The binder covered a mixed surface on its target, a helix-turn-helix domain-containing protein from Paenibacillaceae. The site ran from a stretch near the N-terminus, across a patch of aromatic and small polar side chains, to a group of arginines in and beside the strands. The starting binder was a helical miniprotein of 82 residues. All structures and binding effects described here came from computation, not from measurement.

Target sequence: MSDRIYVKFYVDAVRSGLVADMGAERFQTLAVIASYMDANGRCFPSQETIAAALGIRRENANKRVKSLLAYKWRGRPVVTAERRRGRTEYTIDTEICFGMF

Starting binder sequence: GMSIAEILREALEKMPPAKVRLLERQFERAVKRGDTNPFADFLLGQSAGFLEASGEPELSERLIESSAEELVEAFKEYLASQ

Backbone model:
Amino acid sequence: MSDRIYVKFYVDAVRSGLVADMGAERFQTLAVIASYMDANGRCFPSQETIAAALGIRRENANKRVKSLLAYKWRGRPVVTAERRRGRTEYTIDTEICFGMF
Amino acid sequence: GMSIAEILREALEKMPPAKVRLLERQFERAVKRGDTNPFADFLLGQSAGFLEASGEPELSERLIESSAEELVEAFKEYLASQ
Repeated sequence: MSDRIYVKFYVDAVRSGLVADMGAERFQTLAVIASYMDANGRCFPSQETIAAALGIRRENANKRVKSLLAYKWRGRPVVTAERRRGRTEYTIDTEICFGMF
Repeated sequence: GMSIAEILREALEKMPPAKVRLLERQFERAVKRGDTNPFADFLLGQSAGFLEASGEPELSERLIESSAEELVEAFKEYLASQ
């Protein structure tokens, strides 16, 4: 049995034009954040964790996260964030691009 | 009150055993790479989720407010007790 951790990627994200519209940087950033989510799309990757996963400096990762959080597809955010004590809580919309099994 | 180690143990006990074994393997890889922060971030999300699903949102909040270092140490304590 596989011991890999995975999330599903909806093929309709490609077919609908979402992947093209959000662009390469937002898509990559979304995938990184989504790789930490629980069954409800919630996760807490630090800015350092995101930057390391993207292979870029922290200040550049912060800009990419801001761009992603401002992005809307058909009027809906693909991910939202809430500041918690000492952490940022992200919630992935698990219905549109990446989801859990 | 419960310690972070006791809270994390409760979360791990609510997980399917296969998921706990996956976390153990991910921890081993993180130690080999010399950076456990990405593991702590993943562990937190999974543990907080199971605590909330089991009706323990206050314990989930305690984990969310803990540090990556506290979570890693709590996980080490769990492994040592197995």

The first mutant was L22Q/N37L/I64N. Binder Leu22 had rested against target Asp3, Asn37 had grazed target Thr49, and Ile64 had packed on target Phe44 and Arg84 while its backbone hydrogen-bonded to Arg87. The combination ranked far worse than the start and gave no reliable model of the complex. Putting a polar amide against Phe44 may have been costly, but the substitutions could not be judged separately.

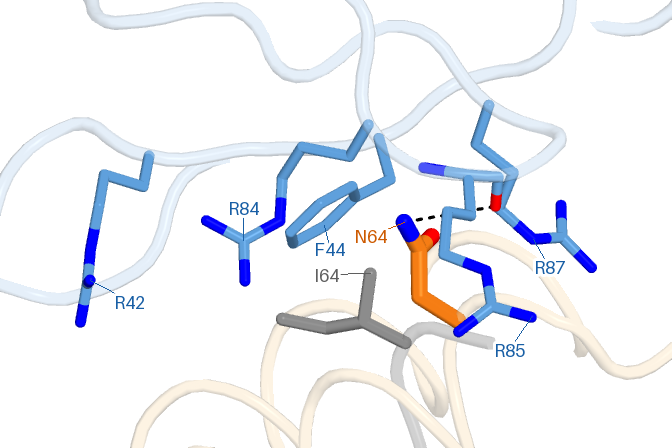
I64N near target Phe44, Arg84 and Arg87, with the old side chain in gray, the new one in orange and target residues in blue. These views use one predicted model apiece and draw its polar contacts as dashes; some don't hold up in repeat predictions, and the text doesn't count them.

I64W changed only the isoleucine that lay against target Phe44 and Arg84. It was predicted to be strongly deleterious, again without a trustworthy binding mode. Tryptophan is hydrophobic but much bulkier, so the site probably required a particular size and shape as well as a nonpolar surface.

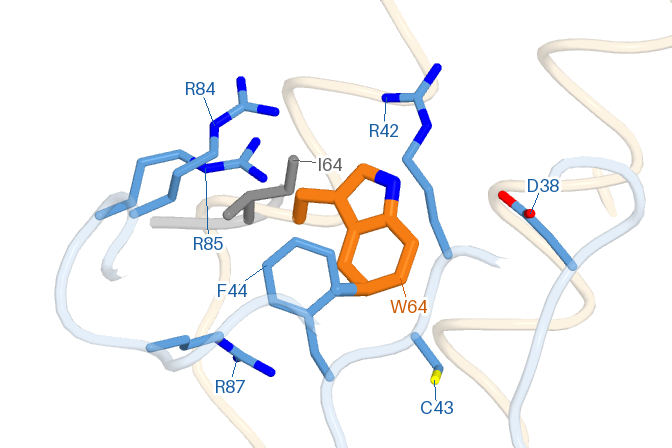
I64W among target Arg42, Phe44, Arg84, Arg85 and Arg87.

D41L replaced a binder aspartate that packed on target Tyr36 and Pro45, hydrogen-bonded to Thr49 and to both the side chain and backbone of Ser46, and formed a salt bridge with Arg87. This mutant ranked far worse and could not be placed confidently on the target. Leucine has a similar shape but accepts no side-chain hydrogen bonds, which likely left the target's polar groups without a partner.

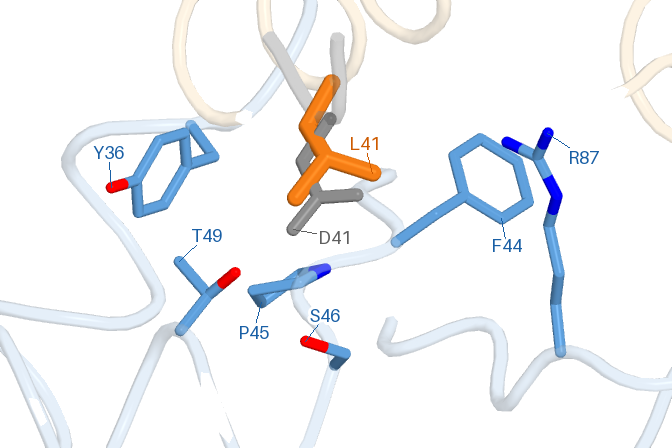
D41L beside target Tyr36, Pro45, Ser46, Thr49 and Arg87.

E52R reversed the charge of a binder glutamate that formed a salt bridge with target Arg42. It was predicted to be beneficial and became the running best. Arg52 packed on Arg42, although this brought its positive charge close to both Arg42 and target Arg84. Elsewhere, binder Glu65 settled against target Arg85, and Asp41 lost its salt bridge to Arg87. Arginines can stack through their flat guanidinium groups, but the contacts did not clearly explain the gain.

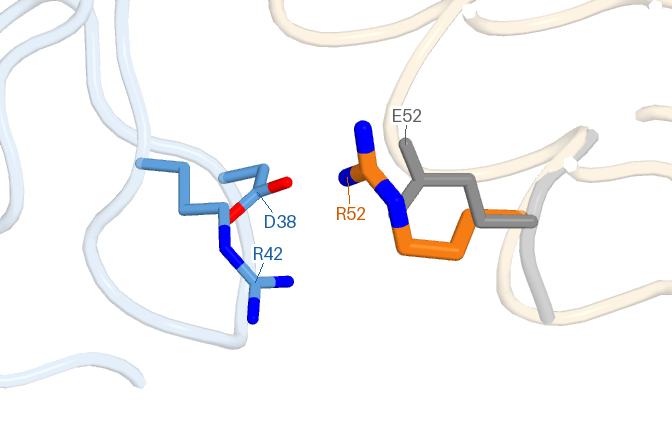
E52R with target Asp38 and Arg42.

On that background, L44I altered the binder leucine lying against target Phe44 and Arg87. It ranked worse. Ile44 touched the same residues, and the salt bridge from Asp41 to Arg87 returned, so the contacts offered no obvious cause. Branching closer to the backbone may have made the fit less snug.

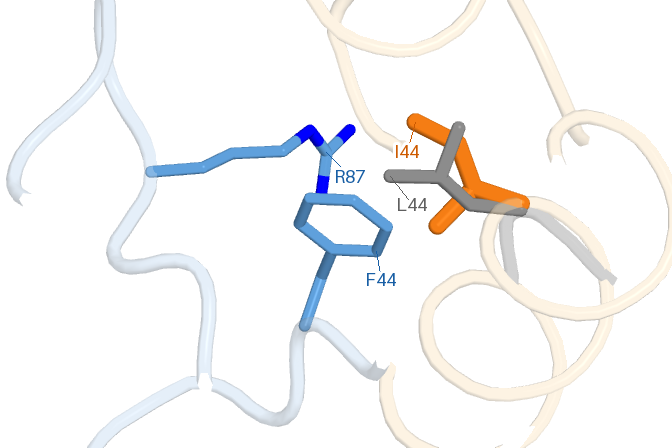
L44I against target Phe44 and Arg87.

Next came L22H/N37E/A68E. In the running best, binder Leu22 packed on target Asp3 and Ile5, Asn37 brushed Glu48 and Thr49, and Ala68 only skimmed Arg87. Together the substitutions were expected to help, and all were carried forward. His22 kept the contact with Ile5, Glu37 hydrogen-bonded to target Ser46 despite the nearby negative charge of Glu48, and Glu68 stayed marginal. Binder Arg21 gained a salt bridge to Asp3, while the packing of Ile64 on Arg84 and of Glu65 on Arg85 was lost. The new polar bonds may have outweighed those losses, though no single substitution could be credited.

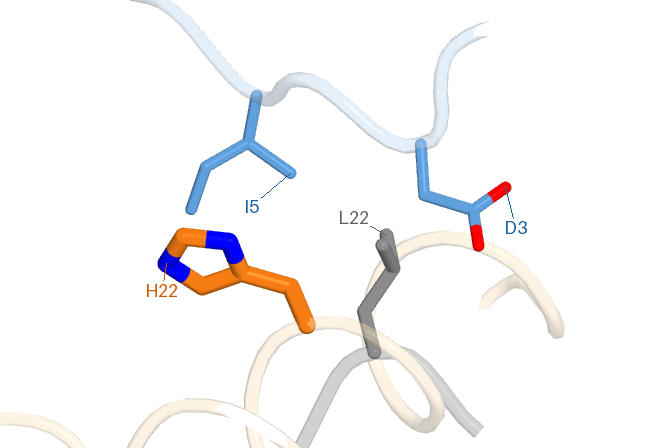
L22H beside target Asp3 and Ile5.

E37H/Q46Y/E61S changed binder side chains that made polar contacts: Glu37 with target Ser46, Gln46 with the backbone of target Met37, and Glu61, through a salt bridge, with target Arg84. The mutant was predicted to be very harmful, and its position on the target was uncertain. Disturbing these bonds all at once was a plausible cause, with the share of each unknown.

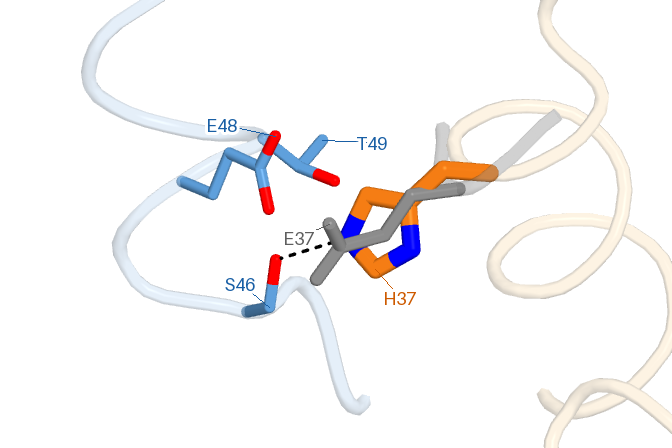
E37H near target Ser46, Glu48 and Thr49.

P57K substituted a proline in the binder's fourth helix that had no consistent contact with the target. It was predicted to be neutral and was not kept. The lysine found no steady partner either, as expected for a position outside the interface.

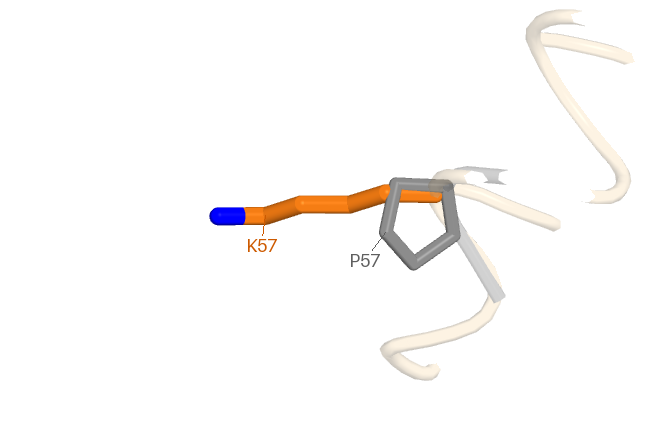
P57K, with no target residue close enough to be drawn.

L44Q returned to the binder leucine on target Phe44 and Arg87. It ranked far below the running best, and no dependable complex emerged. A polar amide was probably a poor replacement for hydrocarbon against an aromatic ring.

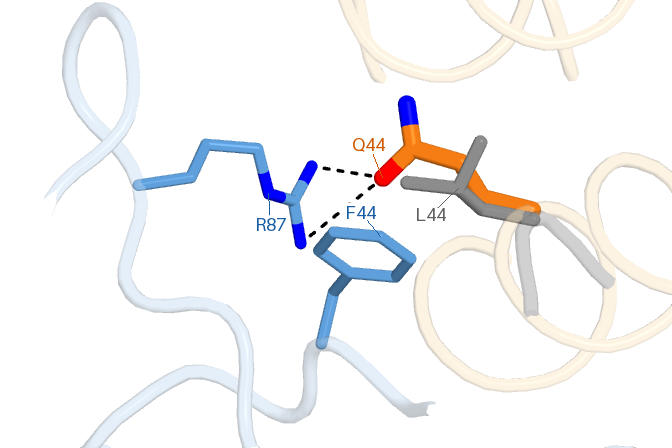
L44Q with target Phe44 and Arg87.

In Q46L/E65D/S66R, the original binder residues were Gln46, bonded to the backbone of target Met37, Glu65, in slight contact with target Arg87, and Ser66, whose backbone hydrogen-bonded to Arg87. The set was expected to hurt badly and produced no convincing arrangement of the two proteins. Leucine could not supply the glutamine's hydrogen bond, and Arg66 may have been repelled by Arg87, but neither effect was isolated.

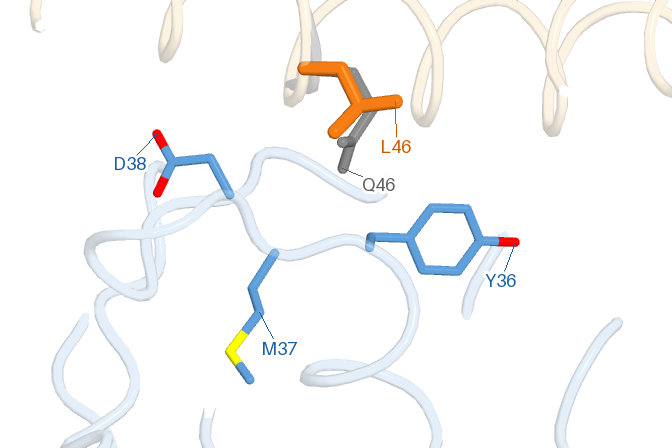
Q46L near target Tyr36, Met37 and Asp38.

P38Q replaced a proline in the binder's third helix that packed on target Thr49. It ranked worse. Gln38 nevertheless kept that contact and added a hydrogen bond to target Tyr36, while binder Asp41 gained packing on Thr49 and regained its salt bridge to Arg87. The contacts did not account for the result, although proline's rigidity may have helped hold the neighboring Asp41 region in shape.

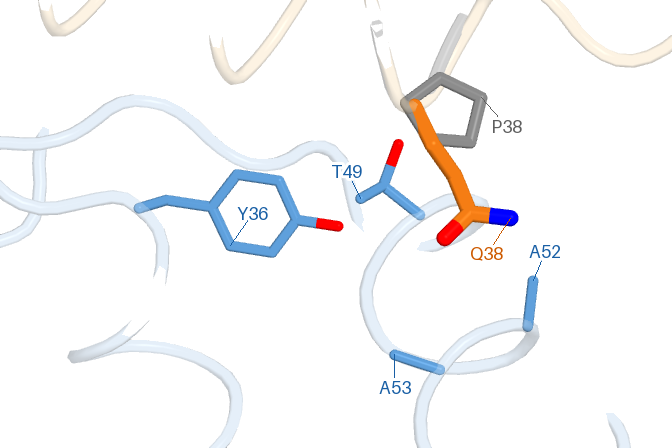
P38Q among target Tyr36, Thr49, Ala52 and Ala53.

K19L changed a lysine in the binder's second helix that only just reached target Ile5. It was predicted to be helpful and joined the running best. Leu19 packed on Ile5, and farther away binder Glu65 formed a salt bridge with target Arg85. Leucine likely covered the nonpolar isoleucine better than a flexible, charged side chain had.

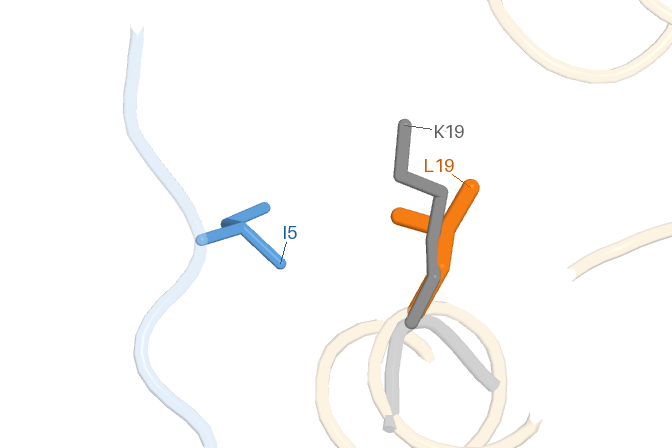
K19L next to target Ile5.

Q46M altered only the binder glutamine that hydrogen-bonded to the backbone of target Met37. The prediction was deleterious. Met46 packed on target Asp38, but the hydrogen bond was gone. Since methionine is about as long as glutamine, the amide itself seemed to matter, consistent with the earlier mutants carrying tyrosine or leucine here.

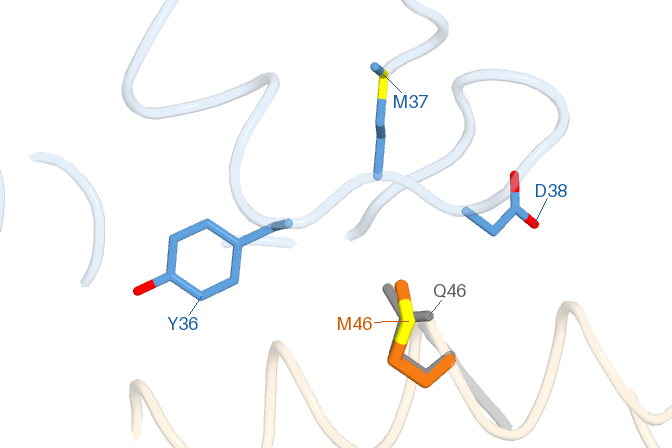
Q46M with target Tyr36, Met37 and Asp38.

G49Q added a side chain where a binder glycine had lain in faint contact with target Asp38. It ranked far worse. Gln49 packed on Asp38 and binder Arg52 formed a salt bridge with the same aspartate, but Asp41 lost its packing on target Phe44 and a hydrogen bond to Ser46. The added bulk may have shifted the third helix, trading central contacts for peripheral ones.

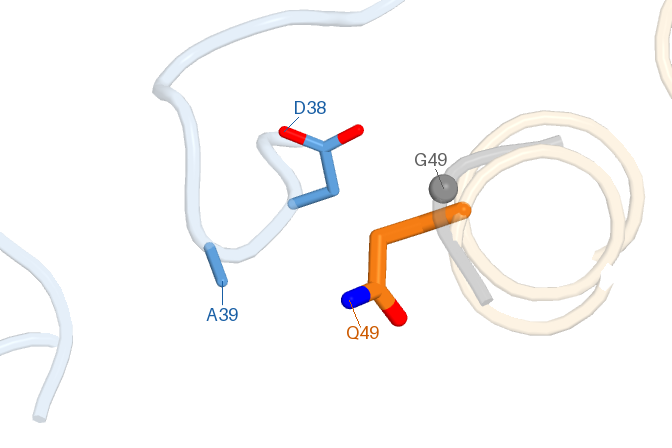
G49Q beside target Asp38 and Ala39.

L44K put a positive charge in place of the binder leucine on target Phe44 and Arg87. It was predicted to be highly harmful. Lys44 still packed on Phe44, but its charge lay close to Arg87, and the backbone hydrogen bond from binder Ser66 to that arginine disappeared. Repulsion probably added to the cost of losing leucine's fit, which neither isoleucine nor glutamine had matched.

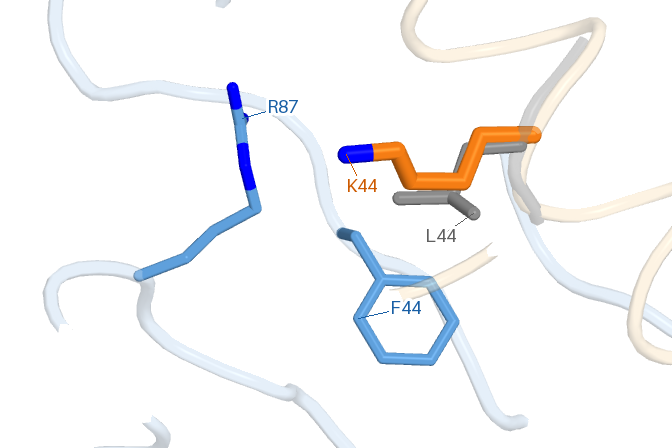
L44K near target Phe44 and Arg87.

R21M/R25E/E61A affected both ends of the interface. Binder Arg21 had formed a salt bridge with target Asp3, Arg25 had lightly touched the same residue, and Glu61 had paired with target Arg84. The mutant ranked worse. Met21 packed on target Ser2, whereas Glu25 and Ala61 made no lasting contact. The lost salt bridges were the likely cost, although their separate contributions were unresolved.

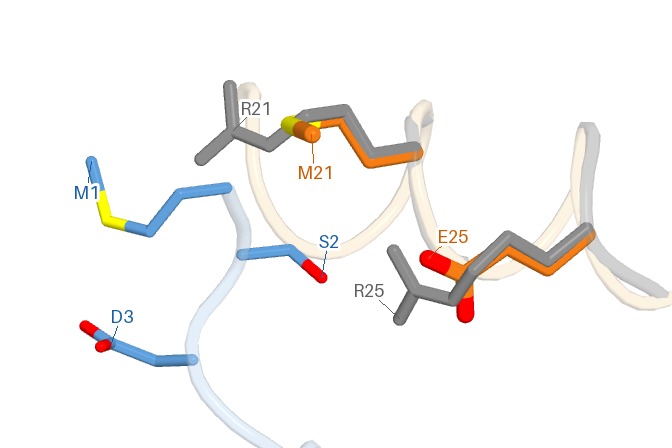
R21M and R25E beside target Met1, Ser2 and Asp3.

F42L/G49R/L63A replaced binder Phe42, which packed on target Ile5 and Tyr36, along with Gly49 and Leu63, which just reached target Asp38 and Arg87, respectively. It was expected to hurt severely and yielded no credible docked structure. Crowding at position 49 would agree with the G49Q result, but reduced packing at positions 42 and 63 could also have contributed.

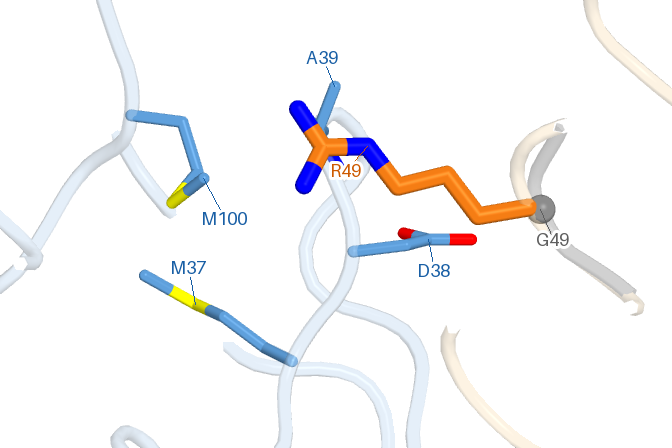
G49R, laid onto the earlier design's pose, near target Met37, Asp38, Ala39 and Met100.

The best design overall carried K19L/L22H/N37E/E52R/A68E. It ranked far better than the start, and its interface was predicted with confidence.

Final binder sequence: GMSIAEILREALEKMPPALVRHLERQFERAVKRGDTEPFADFLLGQSAGFLRASGEPELSERLIESSEEELVEAFKEYLASQ

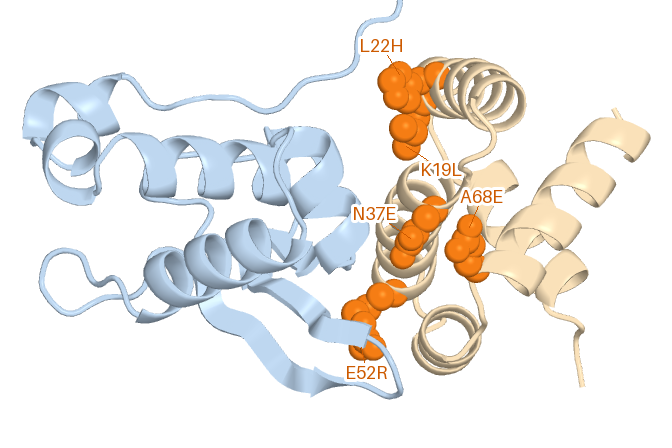
The whole final complex, with the target in pale blue, the binder in pale orange and side chains that differ from the start as orange spheres.

At the center of the interface, the predictions favored a small hydrogen-bond acceptor, binder Asp41, facing target Ser46 and Thr49, with Pro38 nearby and the amide of Gln46 reaching the backbone of target Met37. Target Phe44 was best served by closely fitting aliphatic side chains, Leu44 and Ile64. Target Ile5 favored nonpolar cover from Leu19, alongside His22 and Phe42, the last of which also touched Tyr36.

Around this core, the top-ranked design paired binder Arg21 with target Asp3, Glu61 with Arg84, Glu65 with Arg85 and Glu37 with Ser46, though none of these pairings was tested alone. Target Arg87 was held by the binder backbone at positions 64 and 66. Against target Arg42, the predictions preferred arginine to glutamate at position 52, so charge matching was an imperfect guide. They disfavored a nonpolar residue at 41 or 46, a polar or positive one or even isoleucine at 44, a large ring at 64, and a long side chain in place of Gly49.